# Reviewing edits to a minibinder for GemA

The target is the regulatory protein GemA.

Target sequence: MPRQAASHRNAELAQIHIAKTQLGMEDDAYRNILWTIGRVRSSKDLDWAGRKRVLDHMRACGWKPERKRDPAGTALADDAQSRKIRAIWLALHDAGVVRNASEQSLLAYVKRQTGVAALDWLKMDQASKVIEALKRWAARSGVMLES

Starting binder: SFSSAAALRRARRLARYQARIVMNNDEDEEAKREQKALLATMSPEERADALDYLYRMLSNGYFSLLLQ

A model of the two together, with the target as the first chain:
Amino acid sequence: MPRQAASHRNAELAQIHIAKTQLGMEDDAYRNILWTIGRVRSSKDLDWAGRKRVLDHMRACGWKPERKRDPAGTALADDAQSRKIRAIWLALHDAGVVRNASEQSLLAYVKRQTGVAALDWLKMDQASKVIEALKRWAARSGVMLES
Amino acid sequence: SFSSAAALRRARRLARYQARIVMNNDEDEEAKREQKALLATMSPEERADALDYLYRMLSNGYFSLLLQ
């Protein structure tokens, strides 16, 4: 696999920890799951298949990774998402894909994508969609992005 | 949805603690302690919103961005 294997591992480990927290799972029950399903004493030692099996088990226990109504779609975007949008926009400008790097130009793009005229007013779901749209544009244009 | 900017800032702090825990192979005891303490200050509804935020950010791999 390419260099993204570490990012998948870290995302899966984060999900396991989030599931433990959301289910209110005690440490001894959690360690038992790691041992019986993953044959490890710590989640850091799970291989790819072990992480998948543990995550499947957490879902079987009632873990719901997203809220029923997608509440992220109504929450405002945080600073990290806003910085990511700006970073990708500047990368596209540096590569000559975006002619005008001004804040006005970015906001016009965001408004066309979401209907929202200010980054501070984007919902989290809208910000995610803008980030993905910008990533697809960079890929089409041969622009390499920092993760 | 977050009821205030303060609630969003707490969710972002929680996400940073979780990112530290993962990136340090479960050895960041300060981050674990701070995460537990922060979760304890949240209502069930705020906790649900914050955990959904963690899931979305960390599943999309935004570790570097959160840890800047």

All structures and binding effects described here are computed predictions, not laboratory measurements.

## Leu51Phe and Leu54Lys

Carrying Leu51Phe and Leu54Lys, the binder is predicted to attach far less firmly than the starting design, which remains the template. In the template's third helix, Leu51 rests against target Thr21 and Gln22, and Leu54 against target Ile18. The mutant cannot be placed reliably. A charge beside the nonpolar Ile18 is a plausible cause, though the edits are not separated.

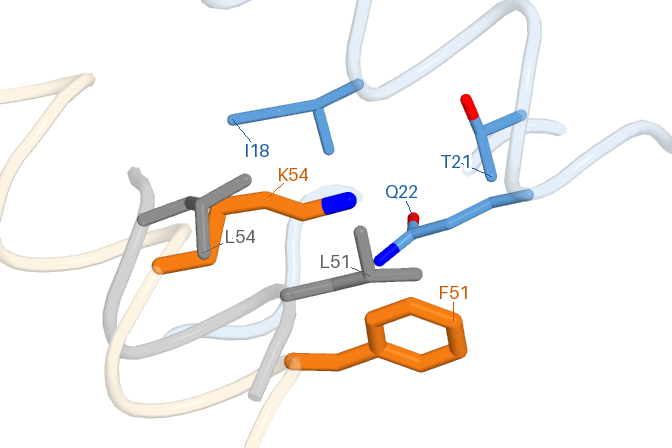
Leu51Phe and Leu54Lys near target Ile18, Thr21 and Gln22, with old side chains gray, new ones orange and target residues blue. These views use one predicted model apiece and draw its polar contacts as dashes; some don't hold up in repeat predictions, and the text doesn't count them.

## Phe2Leu and Thr41Ser

The Phe2Leu, Thr41Ser mutant is expected to bind less tightly than the template and is set aside. Position 2, in the opening loop, trades target Ala75 for Trp121, while position 41 in helix 2 makes no lasting contact either way. The binder shifts and its Asp52 stops packing against target Arg67, which may explain the decline.

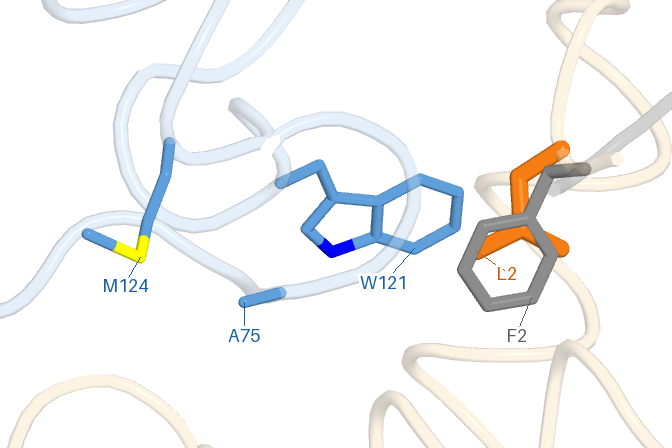
Phe2Leu with target Ala75, Trp121 and Met124.

## Gln18His and Asp52Met

Gln18His with Asp52Met strongly disfavors predicted binding, so the template stands. Binder Gln18 in helix 1 hydrogen-bonds to target His17, and binder Asp52 in helix 3 to the backbone of target Arg67. Methionine cannot make the latter bond, but with no dependable pose for the mutant, the cause stays open.

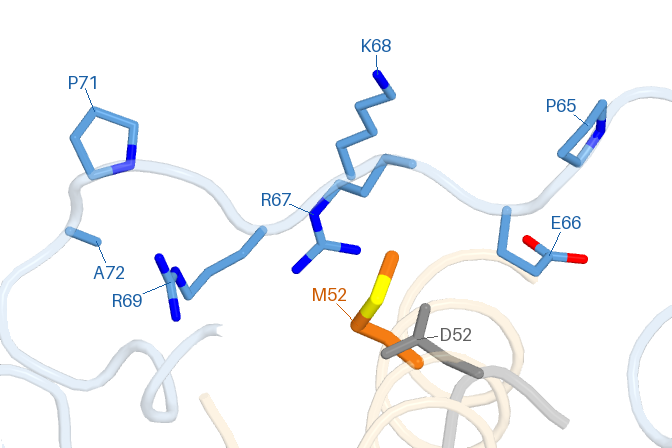
Asp52Met beside target Pro65 through Arg69, Pro71 and Ala72.

## Gln18Phe and Leu51Phe

With Gln18Phe and Leu51Phe, the binder should attach more firmly according to the prediction, and this mutant becomes the template. Binder Phe18 gives up the hydrogen bond to target His17 but lies against His17, Ile18 and Thr21. Binder Phe51 keeps target Thr21 and Gln22 and adds Ile18.

The two rings probably bury this patch well enough to outweigh hydrogen bonds lost to target Arg9 and Gln15 as the pose moves. Phe51 being acceptable here also points to Lys54 as the first mutant's problem.

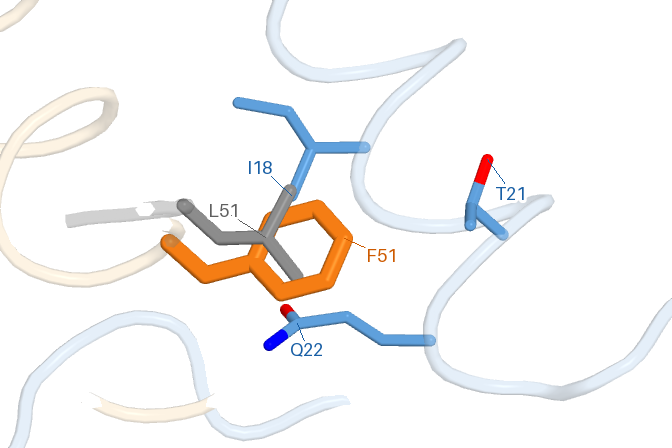
Leu51Phe with target Ile18, Thr21 and Gln22.

## Val22Ile and Leu58Tyr

The Val22Ile, Leu58Tyr mutant has weaker predicted binding and is dropped. Binder Val22 in helix 1 touches target Asn10, Leu13 and Ala14, whereas isoleucine touches Leu13 and His17. In helix 3, position 58 keeps target Ala14 but exchanges Ala11 for Asn10. The binder docks differently, suggesting too little room for one or both larger side chains.

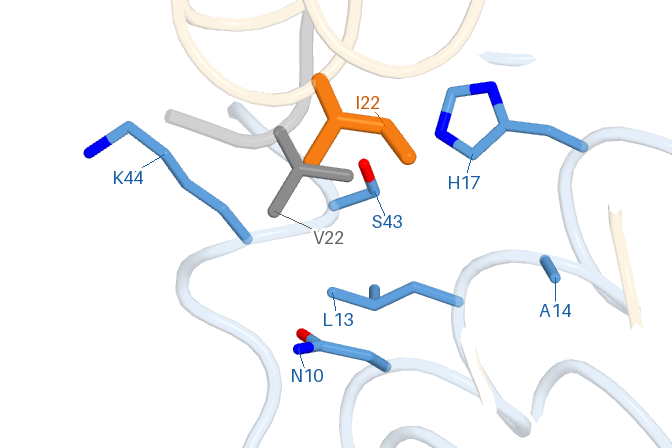
Val22Ile with target Asn10, Leu13, Ala14, His17, Ser43 and Lys44.

## Asp26Lys and Tyr62Lys

The loop edits Asp26Lys and Tyr62Lys heavily disfavor modelled binding, and neither is kept. Position 26 leaves target His17 and only grazes Lys44, a like charge. Position 62, previously without a stable partner, hydrogen-bonds to the backbone of target Ala77. The shifted binder gains bonds to target Ser42 and Lys44, but its Ala48 and Asp49 lose their hydrogen bond and salt bridge to target Arg67. Added positive charge may suit this basic surface poorly.

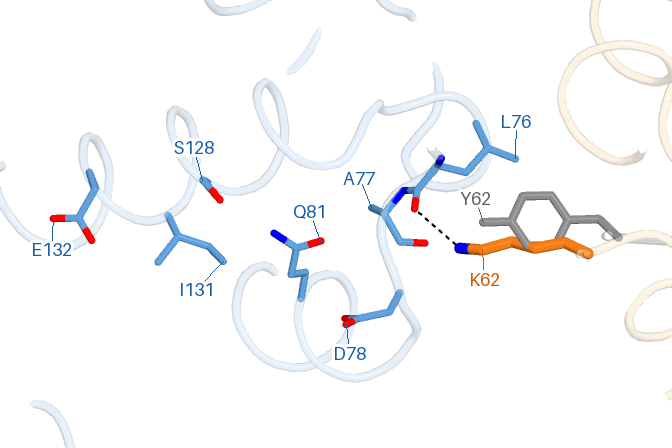
Tyr62Lys with target Leu76, Ala77, Asp78, Gln81, Ser128, Ile131 and Glu132.

## Gln35Ile and Ala48Leu

Carrying Gln35Ile and Ala48Leu, the binder is expected to hold on more firmly, and both edits enter the template. Position 35 in helix 2 only brushes target Thr21 before and after. In helix 3, Leu48 packs against target Arg67 where alanine made a backbone hydrogen bond. Binder Asp52 now bonds to the Arg67 backbone, and binder Tyr55 regains target Trp63. Leucine suits arginine's hydrocarbon stem, making it the likelier contributor, though it is not tested alone.

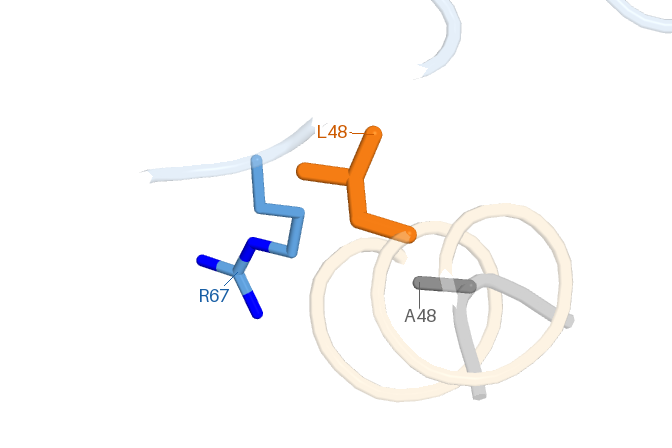
Ala48Leu beside target Arg67.

## Ala37Glu and Leu54Ala

The Ala37Glu, Leu54Ala mutant is predicted to bind more tightly and becomes the template. Position 37 in helix 2 has no persistent target contact, and Ala54 hardly reaches target Ile18, which leucine packed against. Less bulk may let helix 3 settle differently: binder Phe51 recovers target Thr21, Asp52 meets target Glu66, and Ser59 again hydrogen-bonds to target Gln15. Glu37 could also help by complementing the target's positive charge.

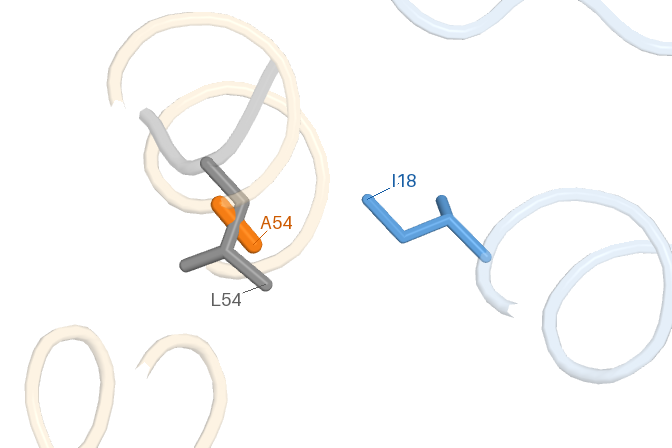
Leu54Ala near target Ile18, with the old binder laid onto the new pose.

## Ser3Gln and Glu45Leu

Ser3Gln with Glu45Leu has a roughly neutral influence on predicted binding, leaving the template unchanged. Position 3 in the opening loop has no steady partner. In helix 3, Leu45 gives up glutamate's salt bridge and merely skims target Arg67, so that bridge appears dispensable.

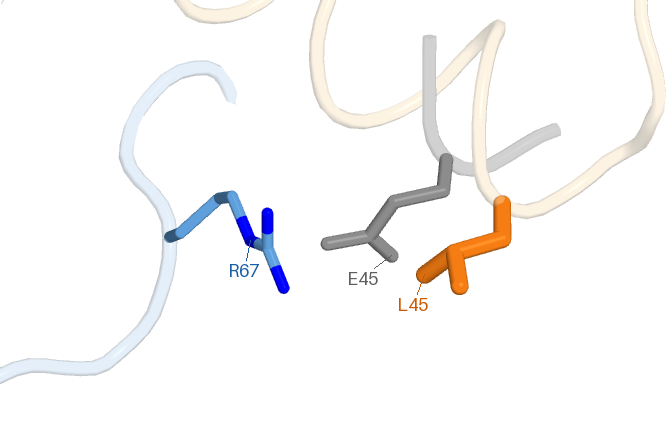
Glu45Leu beside target Arg67.

## Ser3Thr and Glu45Ser

With Ser3Thr and Glu45Ser, the modelled attachment is about equally firm, and the template stays. Neither new residue holds a target contact. Losing the bridge to target Arg67 again costs little, perhaps because binder Asp49 supplies another.

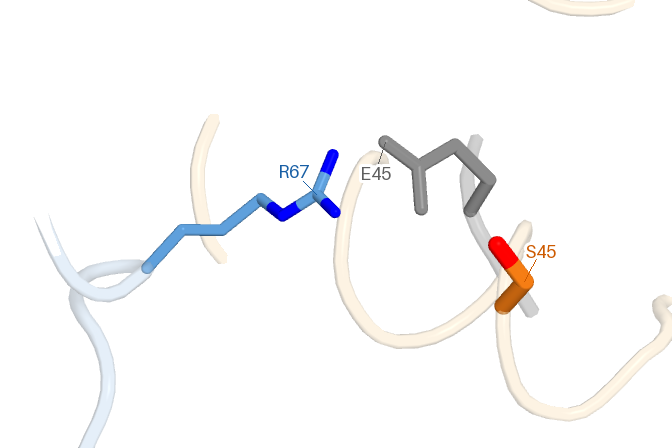
Glu45Ser beside target Arg67.

## Asn25Tyr and Glu45Asn

The Asn25Tyr, Glu45Asn mutant is expected to bind about as tightly as the template and is not adopted. In the loop after helix 1, Tyr25 leans on target Lys44 just as asparagine does. Asn45 replaces the salt bridge to target Arg67 with a hydrogen bond. Both edits keep their partners, consistent with an even result.

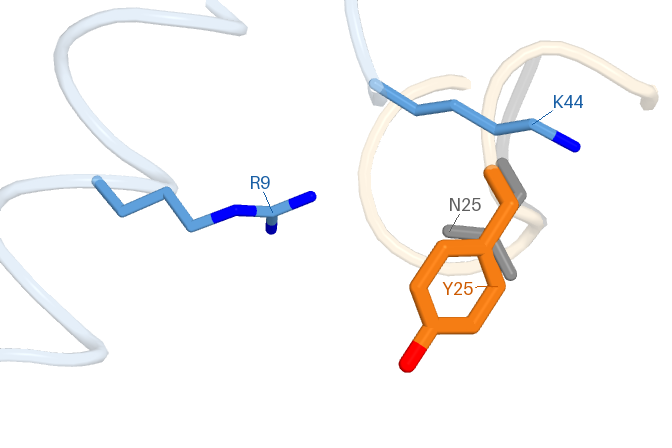
Asn25Tyr with target Arg9 and Lys44.

## Phe51Tyr and Tyr53Arg

Phe51Tyr and Tyr53Arg together disfavor predicted binding and are discarded. Tyr51 retains target Ile18, Thr21 and Gln22, and position 53, also in helix 3, has no stable contact before or after. The contacts do not explain the decline; a partly buried hydroxyl or the added positive charge might.

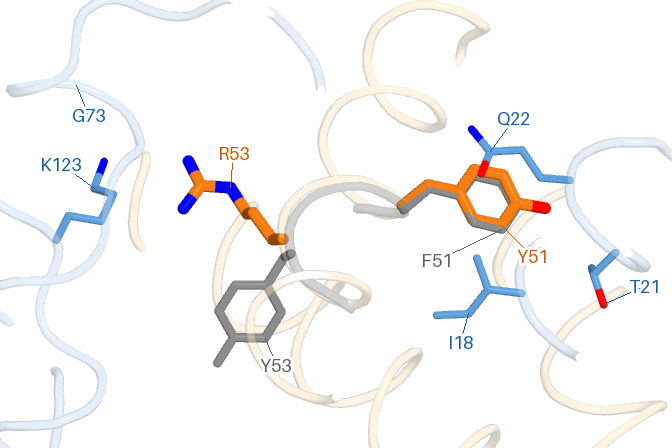
Phe51Tyr and Tyr53Arg with target Ile18, Thr21, Gln22, Gly73 and Lys123, the old binder laid onto the new pose.

## Asp26Ser and Arg56Tyr

Carrying Asp26Ser and Arg56Tyr, the binder attaches with similar computed firmness, so the template holds. Ser26 hydrogen-bonds to target His17 and Ser43, where aspartate packed against His17. In helix 3, Tyr56 removes a like charge near target Arg69 and reaches Pro71 and Ala75. These attractive changes bring no net gain, possibly because the pose moves and binder Asp52 loses target Glu66.

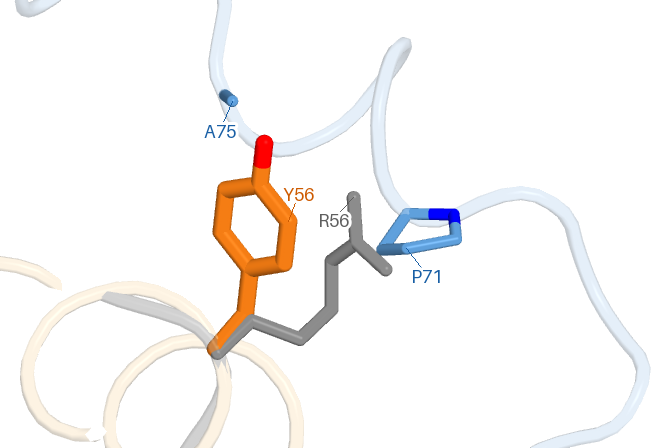
Arg56Tyr with target Pro71 and Ala75, the old binder laid onto the new pose.

## Asp49Glu and Phe63Arg

The Asp49Glu, Phe63Arg mutant is predicted to bind less tightly and is not kept. Despite its unchanged charge, Glu49 in helix 3 loses both packing and salt bridge with target Arg67. In helix 4, Arg63 abandons target Asn10 and Ala11, which phenylalanine covered, although binder Tyr62 picks up Asn10. Either loss could be responsible.

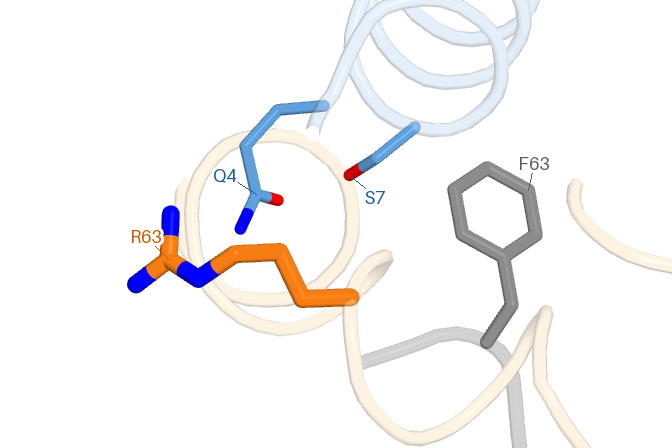
Phe63Arg with target Gln4 and Ser7, the old binder laid onto the new pose.

## Phe2Met and Asp52Tyr

Phe2Met with Asp52Tyr is about neutral for modelled binding, and the template remains. Position 2 has no regular partner in this template or the mutant. Tyr52 lies against target Glu66 and Lys68 rather than Glu66 and Arg67. Its larger surface may compensate for binder Leu48 and Asp49 losing their packing and salt bridge, respectively, with target Arg67.

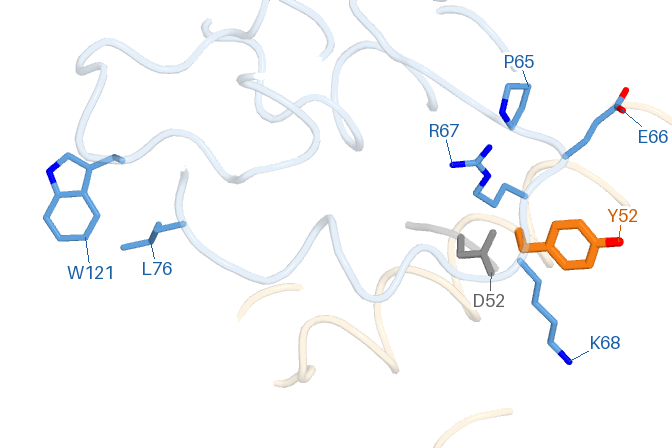
Asp52Tyr with target Pro65 through Lys68, Leu76 and Trp121.

## Asp52Trp and Tyr53Trp

With Asp52Trp and Tyr53Trp, predicted attachment is about as firm as before, and neither edit is carried forward. Trp52 only lightly touches target Pro65, Glu66, Arg67 and Thr74, while Trp53 finds new packing on target Leu76 and Trp121. That gain may be cancelled as binder Asp49 loses its salt bridge and Phe51 leaves target Ile18.

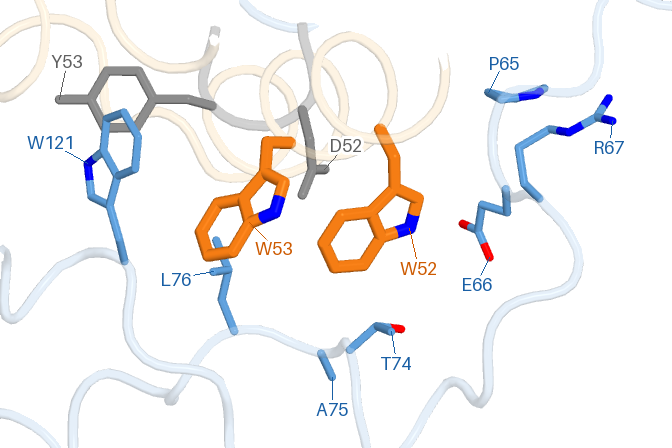
Asp52Trp and Tyr53Trp with target Pro65 through Arg67, Thr74 through Leu76, and Trp121.

## The best design overall

The final template carries Gln18Phe, Gln35Ile, Ala37Glu, Ala48Leu, Leu51Phe and Leu54Ala. Its interface is confidently modelled, and its predicted binding is far better than the starting design's.

Final binder: SFSSAAALRRARRLARYFARIVMNNDEDEEAKREIKELLATMSPEERLDAFDYAYRMLSNGYFSLLLQ

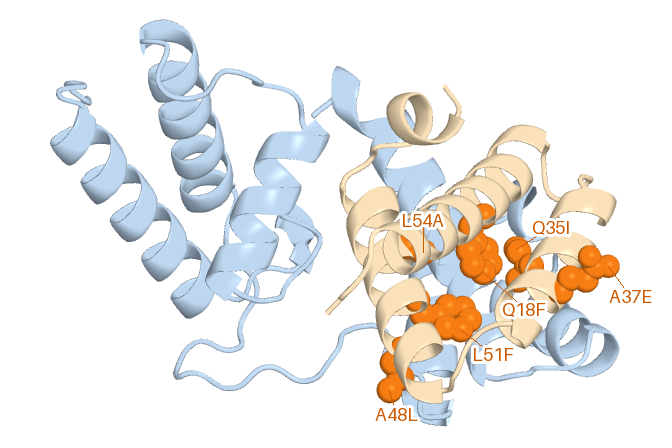
The final complex, with the target pale blue, the binder pale orange and side chains that differ from the start as orange spheres.

## What GemA wants from a binder

The predictions favor nonpolar cover along the target helix from Asn10 to Gln22: phenylalanines at binder positions 18 and 51 around target Ile18 and Thr21, compact Val22 and Leu58 at target Ala14, and Phe63 over target Asn10 and Ala11. A small residue at binder position 54 suits this arrangement, and binder Ser59 bonds to target Gln15.

Along the target loop, they favor binder Tyr55 against Trp63, Pro65 and Glu66, with binder Leu48 and Asp49 pairing hydrocarbon contact and negative charge at Arg67. Binder position 45 tolerates varied side chains, and 52 accepts aromatics without evident gain.

The predictions argue against enlarging binder positions 22 and 58 together and against new positive charge, since every mutant that introduces lysine or arginine fares worse. All edits come in pairs, so these preferences for individual positions remain inferences.